# Reading a minibinder's interface with glycerol dehydratase

The target is glycerol dehydratase from Clostridia.

Target sequence: MIVKKPAIFIYTSEPDREILREICAGIEEEGVFYEIKEQTLVPKDARSTAARFAWQAAQDSMLGSGIGVSQRDAALQMRGLSVDRCVESYHVPTQAQCRKLGANSARAIKKMPFK

Starting binder: SPEEEEARNAQSRAEVYREMYYLPIRKKAEETGSEGDRALYESHYKYFKEYLIEQNVSLSLLN

Backbone model:
Amino acid sequence: MIVKKPAIFIYTSEPDREILREICAGIEEEGVFYEIKEQTLVPKDARSTAARFAWQAAQDSMLGSGIGVSQRDAALQMRGLSVDRCVESYHVPTQAQCRKLGANSARAIKKMPFK
Amino acid sequence: SPEEEEARNAQSRAEVYREMYYLPIRKKAEETGSEGDRALYESHYKYFKEYLIEQNVSLSLLN
């Protein structure tokens, strides 16, 4: 895989449209690039598929910030944290929580306090 | 419950910020003593304290 621009990675599988939309809006408000990458292989044993996705996305991103969205679950990760230590994770987040999670993915890169 | 989830997330965000930014910045300021490093630390201390209060997370994380 060739990374063309530094971007936050959002790894998805069957993501809820409104959740994904609000997350992206949060990132855009903070002014950082992101890429959405649909995953074709989903861990069957993962209690938190979104958390696993977020961790892998953070590992793969040059910016070291990653988001996972699986159905109505969402999680934020940073490179250097263990797979069990999401920055934050939600089951059925509100629109405000989705916006905040997106913003926080960018704030992590900008070294700003989280929302 | 949603309340327990938000409390866990608030704690997690605070701990991550502390480990990734607050503590290294404080350590740098202590090591160098430079005006720039101390000013940066003071800025992060102010933000972190305000964040902990806002998120209802223990101020003990400032230590």
């Amino acid at each position: 895989m060739i990374v063309k621009k530094p971007a936050i990675f959002i790894y998805t599988s069957e993501p809820d449209r409104e959740i994904l939309r609000e997350i992206c809006a949060g990132i855009e408000e903070e002014g950082v690039f992101y890429e959405i990458k649909e995953q074709t292989l989903v861990p069957k044993d993962a209690r938190s598929t979104a958390a696993r996705f977020a961790w892998q996305a953070a590992q793969d991103s040059m910016l070291g910030s990653g988001i996972g969205v699986s159905q109505r679950d969402a999680a934020l990760q940073m490179r250097g944290l263990s797979v069990d230590r999401c920055v934050e994770s939600y089951h059925v987040p509100t629109q405000a929580q989705c916006r905040k999670l997106g913003a926080n993915s960018a704030r992590a890169i900008k070294k700003m306090p989280f929302k | 419950s949603p309340e327990e989830e938000e409390a866990r997330n608030a704690q997690s965000r605070a701990e991550v910020y502390r480990e990734m930014y607050y503590l290294p910045i404080r350590k740098k300021a202590e090591e160098t003593g430079s005006e720039g490093d101390r000013a940066l630390y003071e800025s992060h201390y102010k933000y972190f304290k305000e964040y902990l209060i806002e998120q209802n997370v223990s101020l003990s994380l400032l230590n």

All structures here are computed, and every effect on binding is a prediction rather than a measurement.

## The middle of helix 1 and its neighbor, helix 2

Arg13Trp/Tyr17Ile on the binder: predicted binding is far down against the start, which remains the working design. Originally, binder Arg13 forms a salt bridge with target Glu88, and binder Tyr17 rests against target Pro113 and Phe114. The variant cannot be placed reliably, so its contacts are unknown, and either replacement could be responsible.

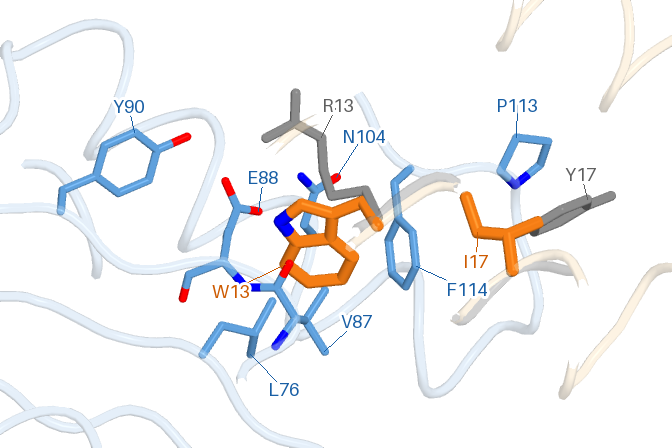
Arg13Trp/Tyr17Ile overlaid on the earlier pose, with old side chains gray, new ones orange, and target residues including Glu88, Pro113 and Phe114 blue. These views use one predicted model apiece and draw its polar contacts as dashes; the text goes by what most predictions agree on, which may be fewer bonds.

Modeling suggests that, with Tyr47Gln, the binder gains affinity. Both side chains at this helix 2 position touch target Pro113, while binder Tyr51 eases away from target Phe114. The contacts do not explain the gain. Gln47 joins the working design.

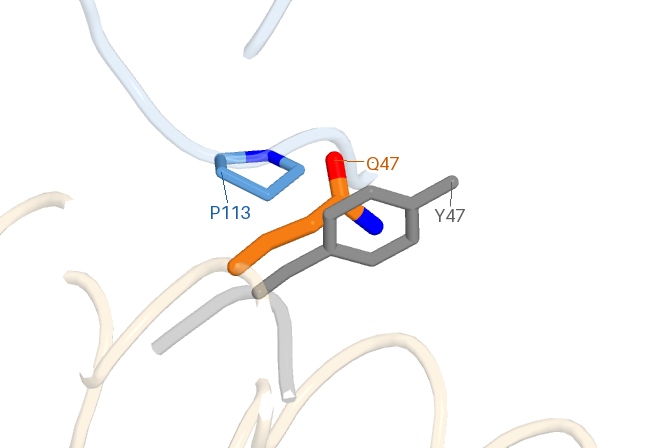
Tyr47Gln beside target Pro113.

For Arg13Glu, the predicted direction of binding is steeply downward, and no dependable pose emerges. The replacement puts a negative charge where arginine pairs with target Glu88, so attraction probably gives way to repulsion.

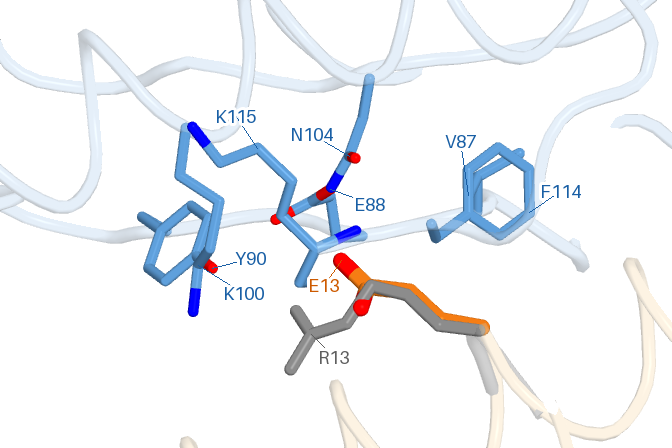
Arg13Glu overlaid on the earlier pose, near target Glu88, Tyr90 and Phe114.

## Along the target's strand and nearby loops

Glu5Phe on the binder: predicted binding is down against the working design. Early in helix 1, glutamate touches target Tyr90 and hydrogen-bonds to the backbone of target His91. Phenylalanine lies against both but cannot make that bond, and binder Arg13 loses its bond to Tyr90. The bulky, nonpolar ring may fit this site poorly.

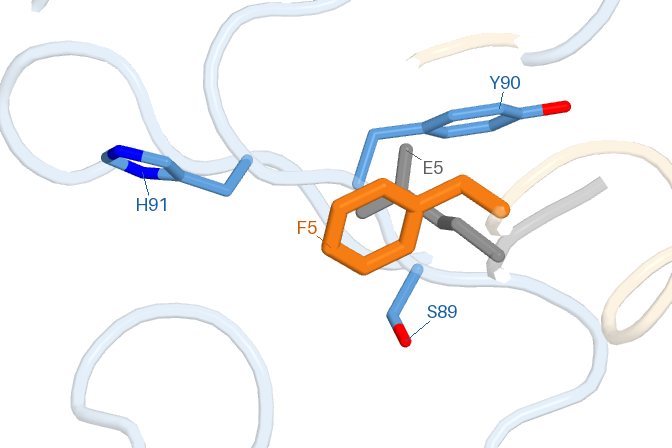
Glu5Phe beside target Ser89, Tyr90 and His91.

With Ser12Met/Glu19Gln, modeling suggests that the binder loses affinity. Binder position 12 trades hydrogen bonds to the target backbone at Cys86 and Val87 for packing against Arg85 and Val87. Position 19 loses its salt bridge to target Arg85. Binder Arg8 and Glu15 pick up similar polar contacts, apparently without compensating, and the replacements' separate effects are unknown.

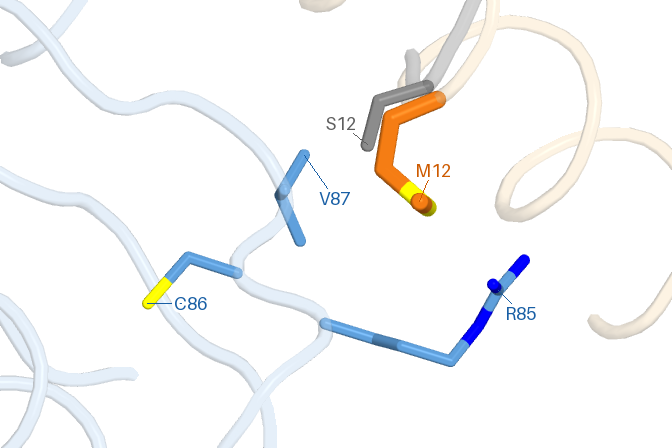
Ser12Met beside target Arg85, Cys86 and Val87.

For Glu15Asp/Tyr51Ile, computed binding moves upward, and both replacements carry forward. Before and after, binder position 15 only grazes target Arg85, as position 51 on helix 2 does target Phe114. Elsewhere, binder Glu6 gains a hydrogen bond to target Tyr90, and binder Arg13 and Tyr17 settle against target Lys115 and Met112, respectively. The benefit may be indirect, and neither replacement can claim it alone.

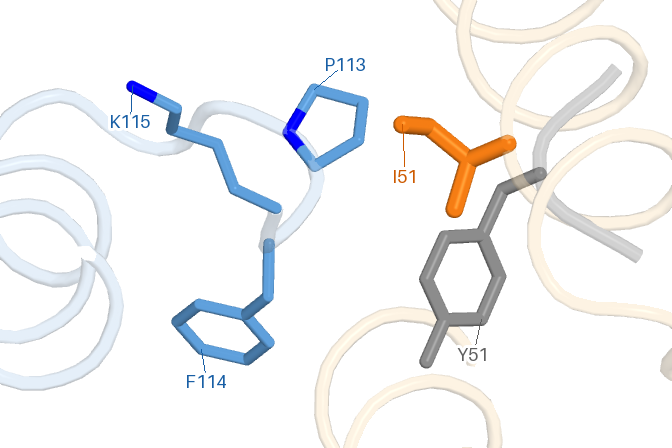
Tyr51Ile near target Pro113, Phe114 and Lys115.

Asn9Ser on the binder: predicted binding falls below that of the working design. Like asparagine, serine touches target Glu88 and Tyr90 and hydrogen-bonds to the Ser89 backbone, so local contacts do not explain the loss. The shorter side chain may shift the binder, whose Gln55 loses a bond to the backbone of target Phe114.

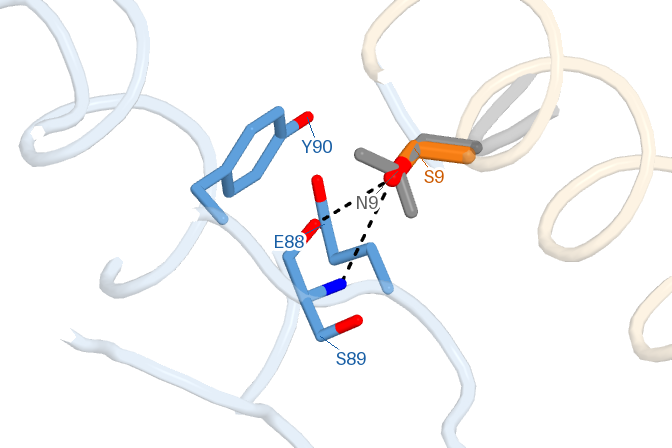
Asn9Ser beside target Glu88, Ser89 and Tyr90.

Modeling suggests that the binder roughly retains its affinity with Glu5His. Histidine makes no lasting target contact, and binder Glu6 loses its bonds to target Tyr90 and Gln97. Glu5 stays in the working design, but its backbone bond looks dispensable, so losing that bond is unlikely to explain the phenylalanine result.

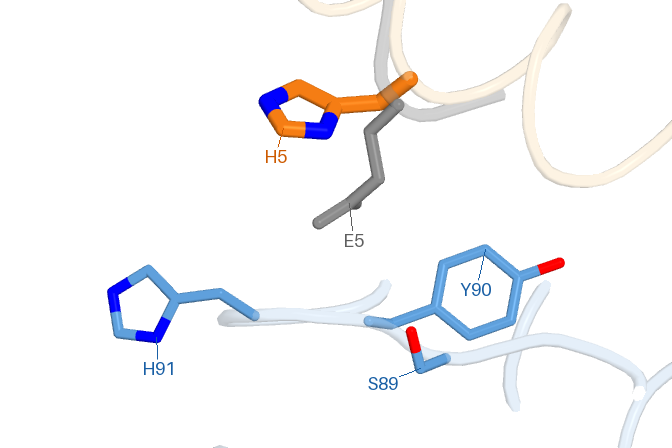
Glu5His near target Ser89, Tyr90 and His91.

For Asn9Tyr/Tyr17Phe, expected binding points sharply downward. Binder Phe17 keeps tyrosine's contacts with target Met112, Pro113 and Phe114. Binder Tyr9 keeps the bond to target Ser89 but leaves Glu88, while binder Glu5 and Glu6 lose hold of target Tyr90. A large ring at position 9 may displace the start of helix 1, though this pair cannot isolate the cause.

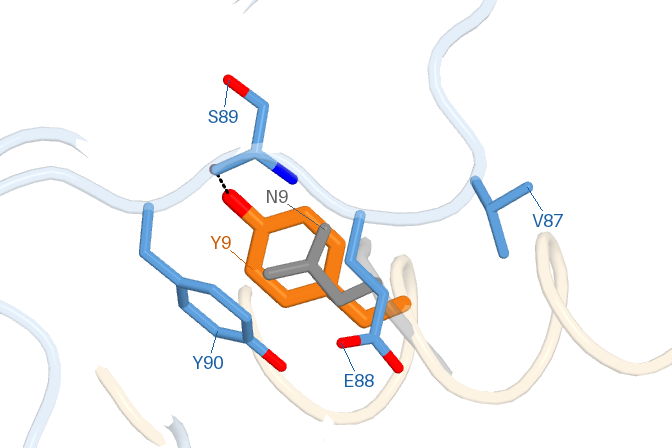
Asn9Tyr beside target Glu88, Ser89 and Tyr90.

## The target's C-terminal loop and Glu88

Tyr17Arg/Ile51Trp on the binder: predicted binding is down. Where binder Tyr17 spans target Met112, Pro113 and Phe114, arginine reaches only Pro113. Binder Trp51 adds packing and a backbone hydrogen bond at target Phe114, but bonds from helix 1 to target Tyr90 and Gln97 disappear. New contacts at one site need not improve the whole design.

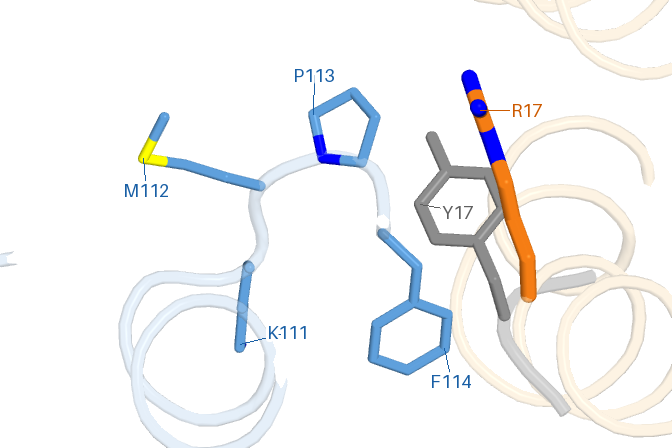
Tyr17Arg beside target Met112, Pro113 and Phe114.

With Glu6Ile/Tyr17Arg, modeling suggests a large loss of affinity. Binder Arg17 again touches only target Pro113, and isoleucine cannot make glutamate's hydrogen bonds to target Tyr90 and Gln97. Binder Arg13 also lets go of target Tyr90 and Lys115. Both Arg17 designs fare poorly, which hints that the loop prefers an aromatic ring, but each includes another replacement.

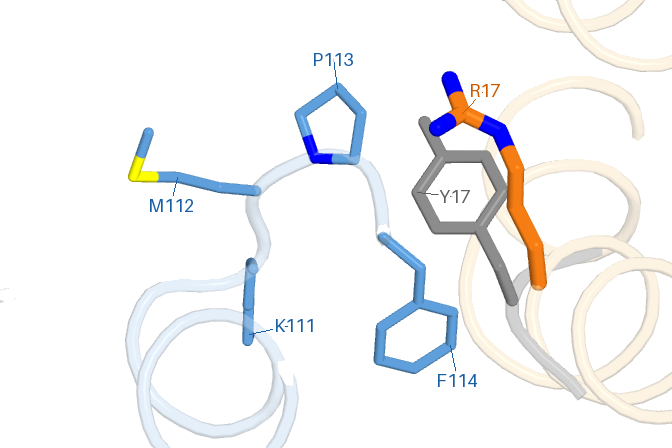
Tyr17Arg near target Lys111 through Phe114.

For Arg13Lys, predicted binding shows no clear shift. Lysine preserves the salt bridge to target Glu88, the contact with Phe114 and the bond to the Lys115 backbone, while giving up the bond to Tyr90. A positive charge on a long, flexible side chain seems to be what matters. The working design keeps arginine.

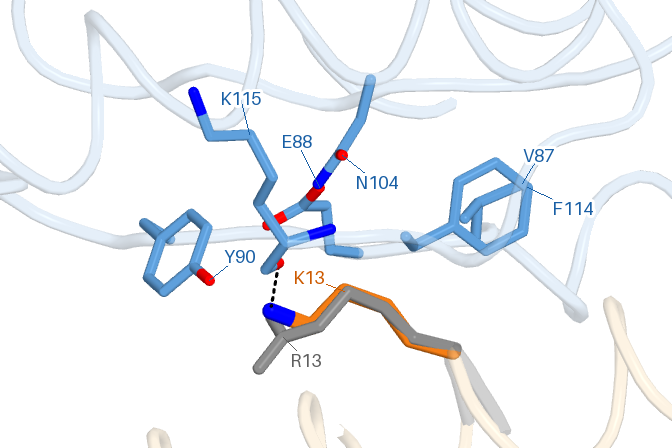
Arg13Lys among target Glu88, Tyr90, Phe114 and Lys115.

His44Asp on the binder: predicted binding is about level with the working design. On helix 2, histidine only brushes target Lys111, and aspartate is similarly marginal at target Pro113. Such light contact may explain why the new charge matters little. His44 stays.

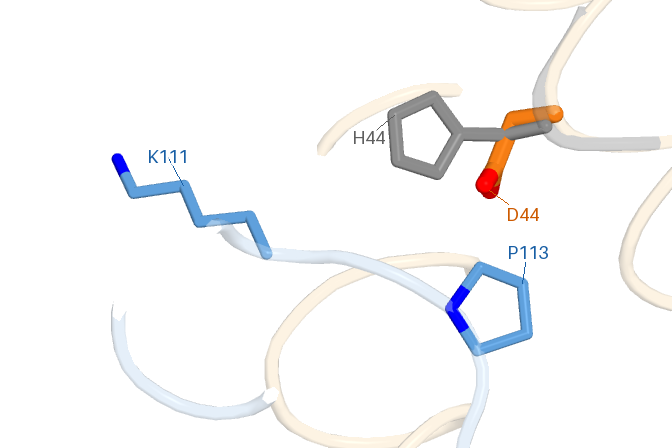
His44Asp near target Lys111 and Pro113.

Modeling suggests that Arg13Glu, now made in the updated working design, again costs a great deal of affinity. The binder finds no reliable placement. Set beside the tolerated lysine, this supports the inference that target Glu88 needs a positive partner here.

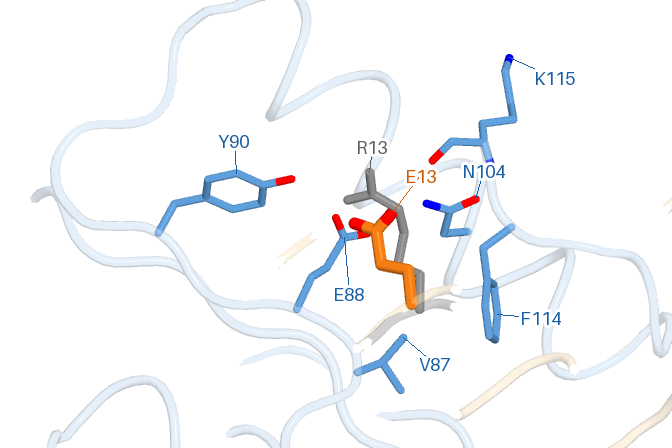
Arg13Glu overlaid on the earlier pose, near target Glu88, Phe114 and Lys115.

## Helix 1 near target Met78 and Arg85

For Tyr21Ile, the computed direction of binding is upward, and Ile21 enters the working design. Tyrosine touches target Met78 and Lys111 and hydrogen-bonds to the Ala108 backbone. Isoleucine keeps only the Lys111 contact, while binder His44 comes to rest against target Pro113. The smaller side chain may let the helices seat better, though the contacts leave the reason open.

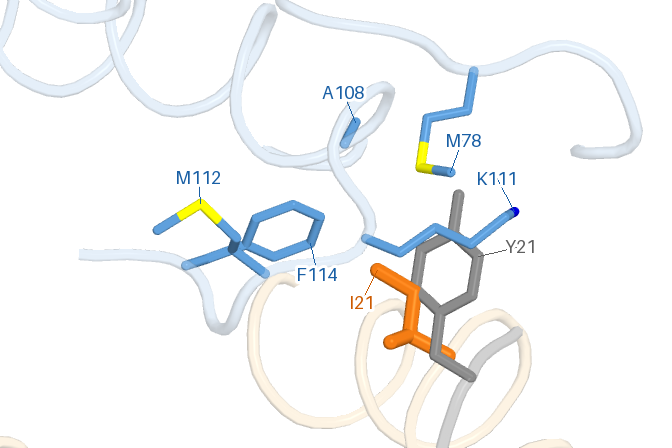
Tyr21Ile among target Met78, Ala108 and Lys111.

Arg13His/Glu19Phe on the binder: predicted binding is far down. Histidine, shorter and usually neutral, offers target Glu88 a hydrogen bond in place of a salt bridge. Phenylalanine gives up the bridge to target Arg85 and finds no stable partner. Losing both charge pairs plausibly explains the drop, although their shares cannot be separated.

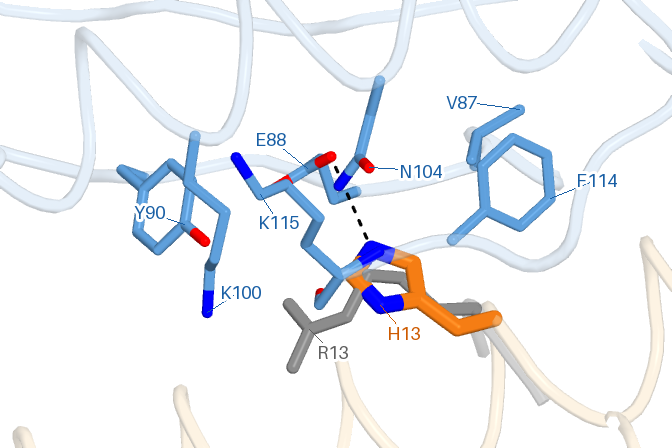
Arg13His among target Val87, Glu88, Phe114 and Lys115.

With Asp15Arg, modeling suggests that affinity stays about the same. Aspartate only skims target Arg85, and arginine has no persistent target contact, which probably explains why charge reversal is tolerated here. Binder Ile21 gains contact with target Phe114 without evident benefit. Asp15 stays.

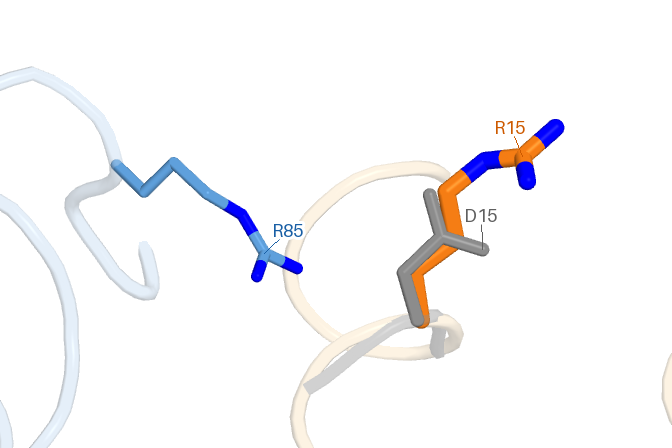
Asp15Arg near target Arg85.

## The interface as a whole

The best design of the series carries Glu15Asp/Tyr21Ile/Tyr47Gln/Tyr51Ile. It is predicted to bind far better than the start, and its interface is modeled with confidence.

Final binder: SPEEEEARNAQSRADVYREMIYLPIRKKAEETGSEGDRALYESHYKQFKEILIEQNVSLSLLN

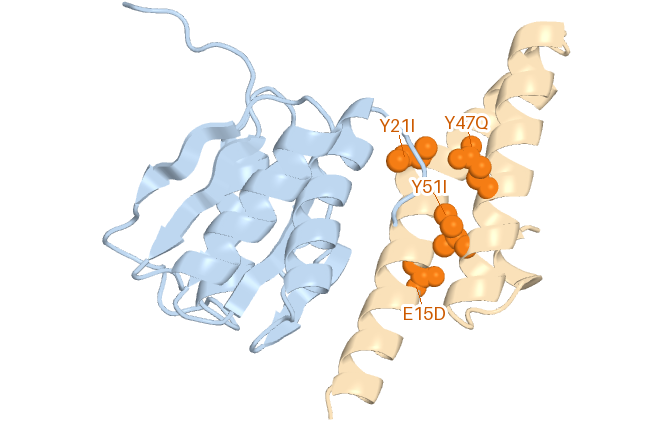
The final complex, with the target pale blue, the binder pale orange, and side chains that differ from the start as orange spheres.

The predictions favor a binder whose first helix lies along the target's Val87 to His91 strand, with arginine or lysine at position 13 to pair with target Glu88. At binder position 9, they prefer asparagine to serine. Paired replacements give more tentative support to a small hydrogen-bonding residue at 12, glutamates at 6 and 19, and an aromatic ring at 17 against target Met112 to Phe114. Binder Val16 and Met20 supply nonpolar contacts, though neither is varied here.

Around this core, the predictions favor smaller side chains in place of binder tyrosines: isoleucine at 21, glutamine at 47, and isoleucine at 51 together with aspartate at 15. Positions 15 and 44 tolerate the charge changes tried. The clearest thing to avoid is a negative charge at 13. Phenylalanine at 5 is also disfavored, as, less certainly, are rings at 9 and 13.